Biochemist: The target is a putative RNase H-like HicB family nuclease from Pseudomonadota: MRYPIAIELGDEEHCYGVVVPDLPGCFSSGDSIDDAITNAHEAVMLHLESYLDQGLAFPKPLPIDEHRKNPEFDGWVWAMVSVDLSQLDDNVERVNITVPKRVLRVIDEGAKRAGENRSSFLAKAGLDAARVALEAAIK

The starting binder is a nanobody: QVQLVESGGGLVQPRGSLRLSCAASGFKSSSYIMSWYRQAPGKEREMVSTIIGRRGFTNYSDSVKGRFTISRDNAKNTVYLHMNSLKPEDTAVYYCNARNNSGNPWGQGTQVTVSS

Structure prediction before any mutation:
Amino acid sequence: MRYPIAIELGDEEHCYGVVVPDLPGCFSSGDSIDDAITNAHEAVMLHLESYLDQGLAFPKPLPIDEHRKNPEFDGWVWAMVSVDLSQLDDNVERVNITVPKRVLRVIDEGAKRAGENRSSFLAKAGLDAARVALEAAIK
Amino acid sequence: QVQLVESGGGLVQPRGSLRLSCAASGFKSSSYIMSWYRQAPGKEREMVSTIIGRRGFTNYSDSVKGRFTISRDNAKNTVYLHMNSLKPEDTAVYYCNARNNSGNPWGQGTQVTVSS
Repeated sequence: MRYPIAIELGDEEHCYGVVVPDLPGCFSSGDSIDDAITNAHEAVMLHLESYLDQGLAFPKPLPIDEHRKNPEFDGWVWAMVSVDLSQLDDNVERVNITVPKRVLRVIDEGAKRAGENRSSFLAKAGLDAARVALEAAIK
Repeated sequence: QVQLVESGGGLVQPRGSLRLSCAASGFKSSSYIMSWYRQAPGKEREMVSTIIGRRGFTNYSDSVKGRFTISRDNAKNTVYLHMNSLKPEDTAVYYCNARNNSGNPWGQGTQVTVSS
């Protein structure tokens, strides 16, 4: 997956400012174009980790040609940042929980019908419920 | 020595207006990513607005878009947050932040209270 980045050229008094148009609030800077691109990769990765932590879908990147129509970017330099989504994988953590027996039987029957084990079924169901709650709170 | 000093907070009526100032010293604000954040009691600190780059590219959170305006006066090395149509939900401590590759200094914050 690749995100366009826009770089405003700097000078002695100004940094090379980076905006990621498809990721609102994702900004970076650098002391040169190469430095700005390197720092932008880190900024994009951190920003996408925040989306994962909140259970939000990643914004779909638009082509550079669409973003160039915005006159705020006139004279800016464009580059692409490649994202390796496998580097955003969470570690598995073992947890213990207490569940009433009658509820657990229903959960296990549901997991069986879904073709999943207990842990996978619970994690998916919990994540879905958490996403709903988190989206309601963000607004 | 890098410092950020916020001012302009206070008590304001609903639908009122307020202007926050963030005076920067020890660096040029145009060389940093300058942001306003806020933190209400019991909530996480959230980004409100950002200004970056030589010509001042701006961004706003959805909760303040259309009501708040960030601006920068390079001659005074000061960043402003113009807050209009204030709501009780805007009650928070407002923090100024500067960021570049080497540092991420914060101001001490200024309280904004919108009476309910």

How does it sit, numbering each chain sequentially rather than by an antibody scheme?

Structural biologist: All structures and binding effects here are computed, not measured in a laboratory. The binder's I33, T50, I52, F57 and N59 gather around F27, on a target strand, while R99 in CDR3 hydrogen-bonds to that residue's backbone. R54 and R55 in CDR2 meet target E8, CDR1 lies by target E13, and binder N101 reaches target D35 and N39.

Biochemist: Binder Y32 grazes target C15, while R54 makes a backbone hydrogen bond to target E8 and rests against H14. How would Y32L/R54Q change engagement?

Structural biologist: It weakens predicted engagement, so the starting design remains the parent sequence. The variant cannot be placed reliably, which leaves no contacts to show which replacement is responsible.

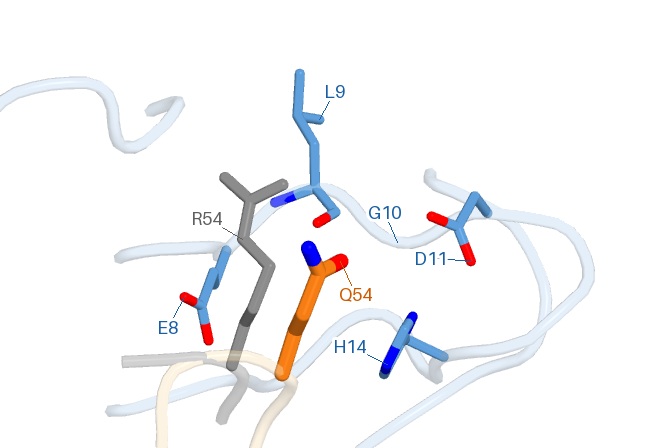
R54Q near target E8, L9, G10, D11 and H14, with the old side chain gray, the new one orange and target residues blue. Throughout, dashed lines are the polar contacts of just the one model drawn; the text follows the consensus of the predictions, so the two can differ.

Biochemist: Binder I52 lies against target G17 and F27. Is binding enhanced by I52L?

Structural biologist: Yes, predicted binding is enhanced, and this becomes the parent sequence. Leucine touches the same residues. Moving the branch farther from the backbone may improve the fit over glycine and beside the aromatic ring.

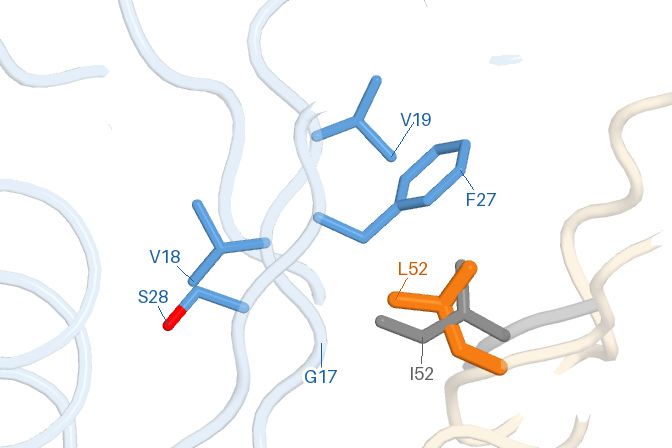
I52L beside target G17, V18, V19, F27 and S28.

Biochemist: Binder F57 nestles among target V19, F27, E72, F73 and W76. Good or bad for binding: F57L?

Structural biologist: Very bad, by prediction, and it is dropped. No dependable arrangement of the complex emerges. Leucine is hydrophobic too, but probably cannot cover this largely aromatic patch as a broad, flat ring does.

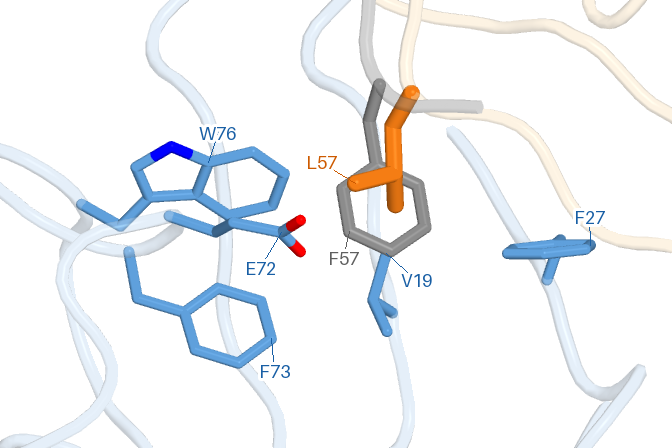
F57L among target V19, F27, E72, F73 and W76.

Biochemist: With F57 back in that patch, and binder S31 hydrogen-bonded to the backbone of target E13, is S31K/F57Y bad news?

Structural biologist: No, good news: predicted binding rises sharply, and both replacements carry forward. K31 lies along target E13 and H14. Y57 keeps the patch contacts except E72, and binder N101 loses its bond to target D35. Lysine plausibly suits the acidic loop while tyrosine preserves the ring, but their contributions cannot be separated here.

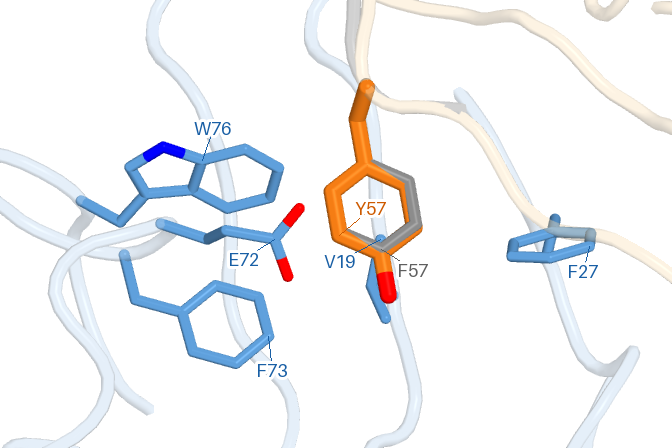
F57Y among target V19, F27, E72, F73 and W76.

Biochemist: Binder I33 covers target F27, S28 and S29, and binder G53 just brushes target E8, H14 and C15. Is I33T/G53N tolerated without loss of affinity?

Structural biologist: No, much of the predicted affinity is lost, and the parent sequence stands. The binder's placement becomes uncertain. Threonine may be too polar for that strand, or asparagine may crowd the space glycine leaves.

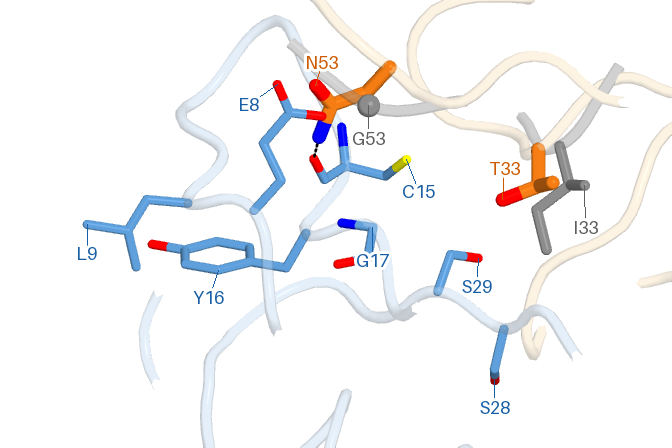
I33T/G53N with target E8, C15, G17, S28 and S29.

Biochemist: I33 covers that strand again, and binder R55 holds target E8 through a backbone hydrogen bond, packing and a salt bridge. Can I33V/R55H out-bind the parent sequence?

Structural biologist: No, it roughly ties in the prediction and is not adopted. V33 keeps only target S28. H55 retains the backbone bond and packing with E8, trading the salt bridge for a hydrogen bond, while binder R54 loses a bond to the backbone of target L9. A smaller hydrophobic residue and another polar partner for E8 seem adequate together.

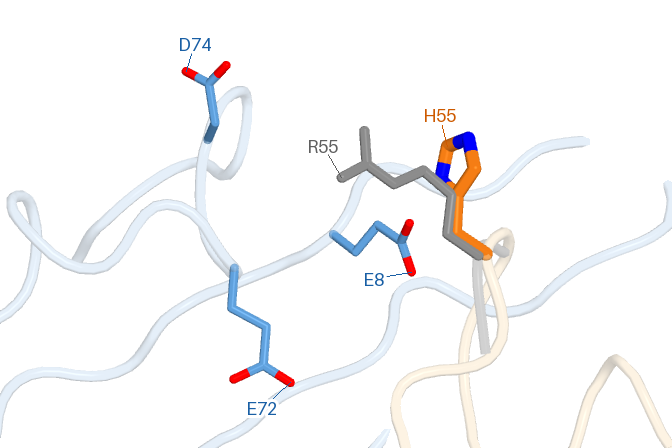
R55H near target E8, E72 and D74.

Biochemist: Binder R99 hydrogen-bonds to the backbone of target F27. How would R99L change engagement?

Structural biologist: It weakens modelled engagement, so arginine stays. Leucine only skims F27, and its side chain cannot donate a hydrogen bond, which likely explains the loss.

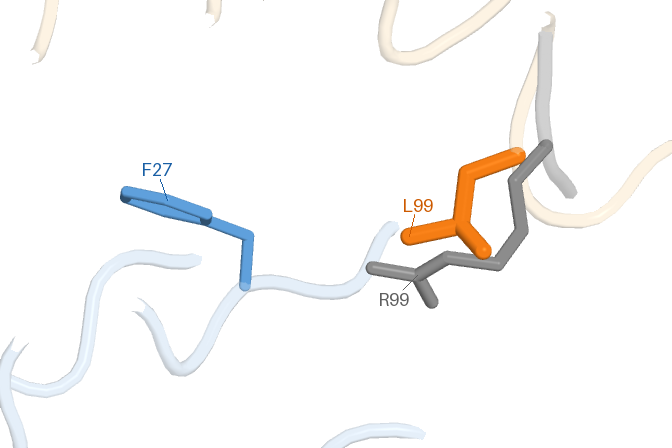
R99L beside target F27.

Biochemist: Binder R54 contacts target E8 and H14 and bonds to the L9 backbone, while Y57 meets target V19, F27, F73 and W76. Is binding enhanced by R54M/Y57M?

Structural biologist: No, predicted binding is greatly diminished, and neither is kept. M54 retains the E8 and H14 contacts and adds target G10 and D11, but loses the L9 bond. M57 gains target E72 and lets go of F27. Given F57L, I suspect the missing ring, though losing arginine's charge near an acidic loop may contribute.

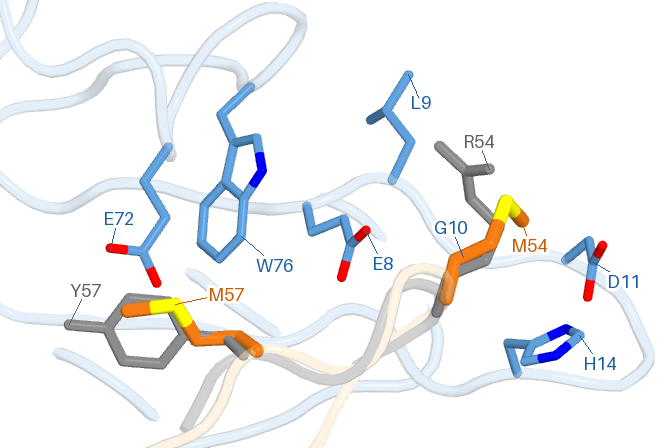
R54M/Y57M with target E8, L9, D11, H14, E72 and W76.

Biochemist: Binder S30 bonds to the backbone of target E13, touches H14 and pairs backbone to backbone with C15. Good or bad for binding: S30G?

Structural biologist: Good, as computed, and it joins the parent sequence. Glycine keeps only the C15 bond, but N74 in the binder's framework gains a hydrogen bond to target H14. Removing the side chain may let the binder settle more comfortably against this loop.

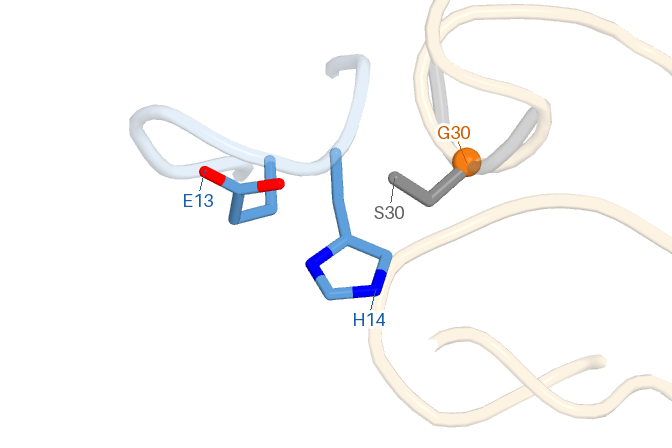
S30G near target E13 and H14, with the old binder laid onto the new pose.

Biochemist: Binder K31 now bonds to the backbone of target D11 besides touching E13 and H14, and R99 still bonds to target F27. Frankly, is K31N/R99K bad news?

Structural biologist: Yes, predicted binding suffers badly, so the parent sequence holds. N31 bonds to the backbone of target C15 instead, and K99 scarcely reaches F27. Binder Y57 also loses F27, although N101 regains target D35. Together with R99L, this suggests that arginine's reach and bonding geometry matter, but the lost lysine at 31 could share the blame.

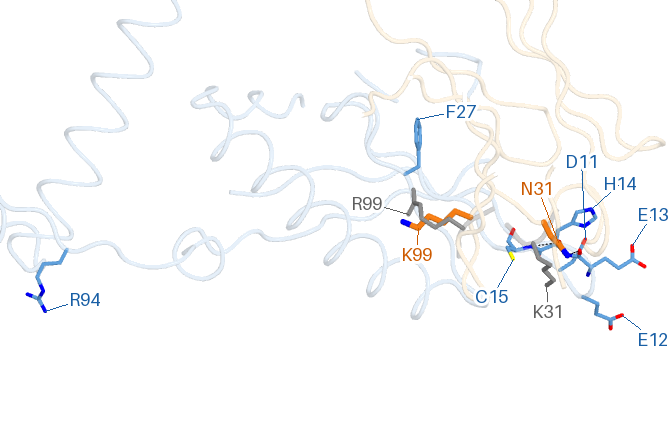
K31N/R99K with target D11, E13, H14, C15 and F27.

Biochemist: Binder N101 leans on N39 in a target helix. Is N101H tolerated without loss of affinity?

Structural biologist: Yes, expected affinity is about unchanged, though the variant is not carried forward. Histidine leans on N39 too, so either side chain apparently serves.

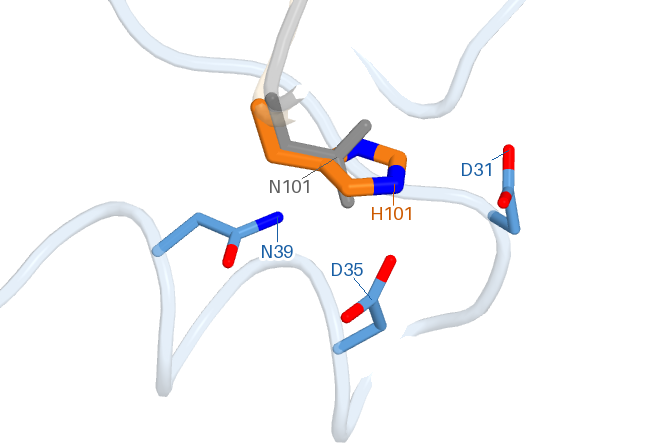
N101H near target D31, D35 and N39.

Biochemist: Binder T50 touches target F27, and Y57 fills the adjoining aromatic patch. Can T50P/Y57F out-bind the parent sequence?

Structural biologist: No, they are predicted to be about level, so nothing changes. P50 still touches F27, binder M47 joins it there, and F57 keeps the patch while adding target E72. Tyrosine's hydroxyl looks dispensable, at least alongside this proline.

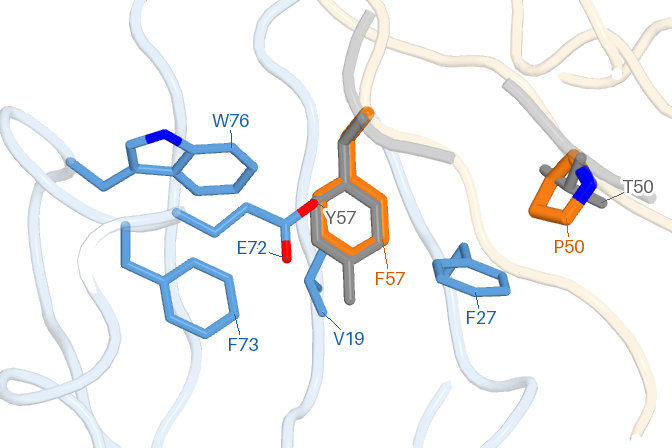
T50P/Y57F with target V19, F27, E72, F73 and W76.

Biochemist: Binder G30 pairs with the backbone of target C15, and L52 sits over target G17 and F27. How would G30A/L52Y change engagement?

Structural biologist: Computed engagement weakens, and the variant is set aside. Both positions keep their contacts: A30 adds target H14, and Y52 adds packing against target V18 and a bond to its backbone. Binder N101 also regains target D35. However, binder Y57 loses target F27 and F73, and R55 loses its bond to the backbone of target D74. The bulky tyrosine may displace its neighbours, though alanine's part is unresolved.

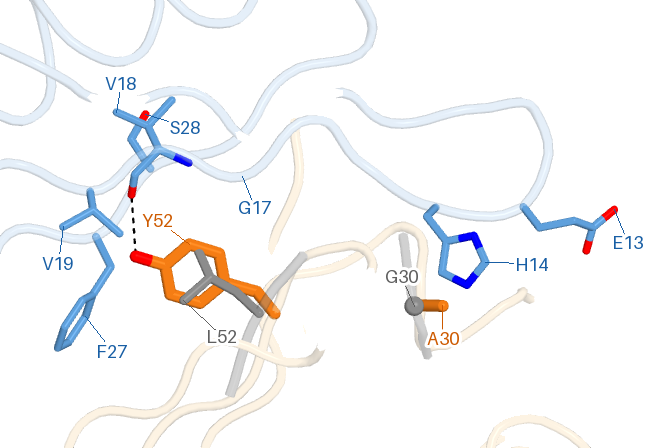
G30A/L52Y with target E13, H14, G17, V18 and F27.

Biochemist: The binder's own S29 has no lasting contact with the target. Is binding enhanced by S29V?

Structural biologist: No, predicted binding is essentially unaltered, and serine stays. Valine finds no steady partner either, presumably because this position lies outside the interface.

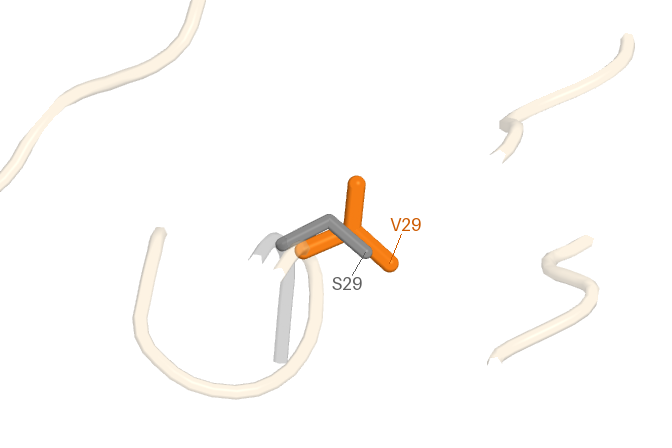
S29V, with no target residue close enough to be drawn.

Biochemist: Binder L52 rests on target G17 and F27, while R55 bridges to target E8 and bonds to the D74 backbone. Good or bad for binding: L52V/R55N?

Structural biologist: Bad, in the prediction, so neither is retained. V52 makes only glancing contacts. N55 still touches and hydrogen-bonds to E8, but the salt bridge and D74 bond disappear, as does binder R54's bond to target L9. Since the R55H variant ties without that salt bridge, valine's short reach is a plausible culprit.

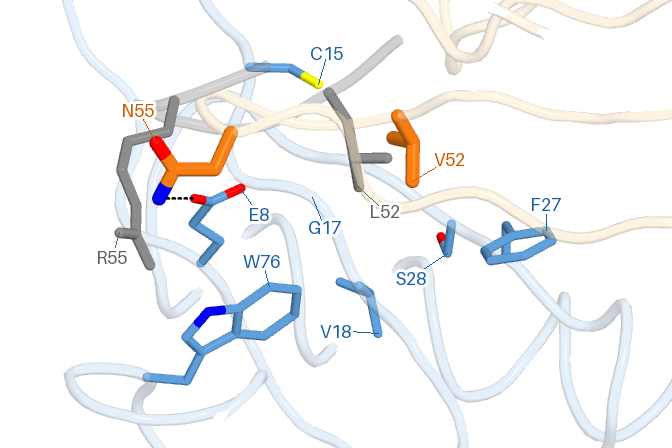
L52V/R55N with target E8, C15, G17, F27 and S28.

Biochemist: L52 has those same partners, and binder R54 engages target E8, L9 and H14. Is L52M/R54G tolerated without loss of affinity?

Structural biologist: No, predicted affinity falls, and the parent sequence stays. M52 keeps target G17 and F27 and adds V18, whereas G54 retains only the backbone bond to E8. Losing the arginine side chain is a likely cost, though methionine may also fit less well.

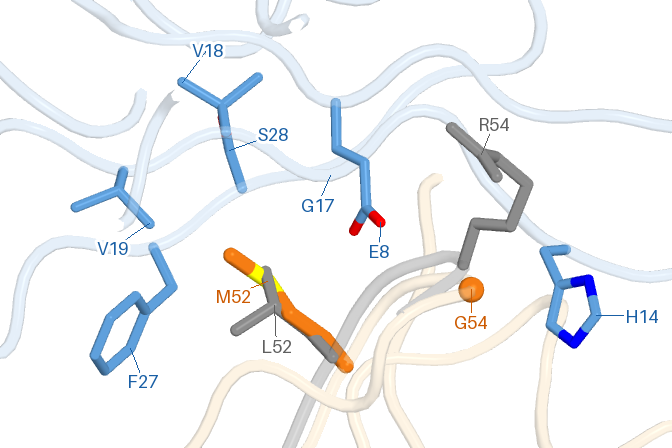
L52M/R54G with target E8, H14, G17, V18 and F27.

Biochemist: Which design comes out best overall?

Structural biologist: The one carrying S30G/S31K/I52L/F57Y, which has a confidently modelled interface and is predicted to bind far better than the start: QVQLVESGGGLVQPRGSLRLSCAASGFKSGKYIMSWYRQAPGKEREMVSTILGRRGYTNYSDSVKGRFTISRDNAKNTVYLHMNSLKPEDTAVYYCNARNNSGNPWGQGTQVTVSS

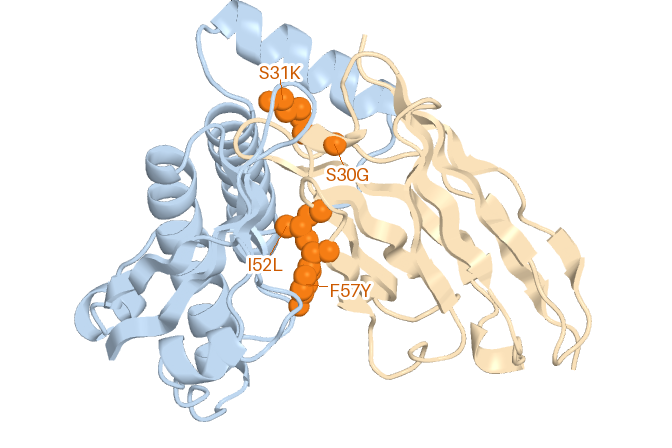
The whole final complex, with the target pale blue, the binder pale orange and side chains that differ from the start as orange spheres.

Biochemist: So what does this target want from a binder?

Structural biologist: The predictions favor a snug, mostly hydrophobic surround for target F27. On the binder, that means an aromatic ring at 57, leucine at 52, a branched hydrophobic residue at 33, and arginine at 99 to reach the F27 backbone.

Along the target's acidic stretch from E8 to C15, they favor glycine at binder position 30. The best design also has lysine at 31, arginines at 54 and 55, and a salt bridge from binder K28 to target E13, though none of these is tested alone. Binder positions 29 and 101 appear more forgiving, as do 50 and 55 in the pairings that tie.

They disfavor losing the ring at 57 or the arginine at 99. Less certainly, because the evidence comes from paired replacements, they disfavor a much larger or smaller residue at 52, replacing R54, and putting polar side chains at 33 and 53 together. Extra contacts may not help when they come at the expense of the packing around target F27.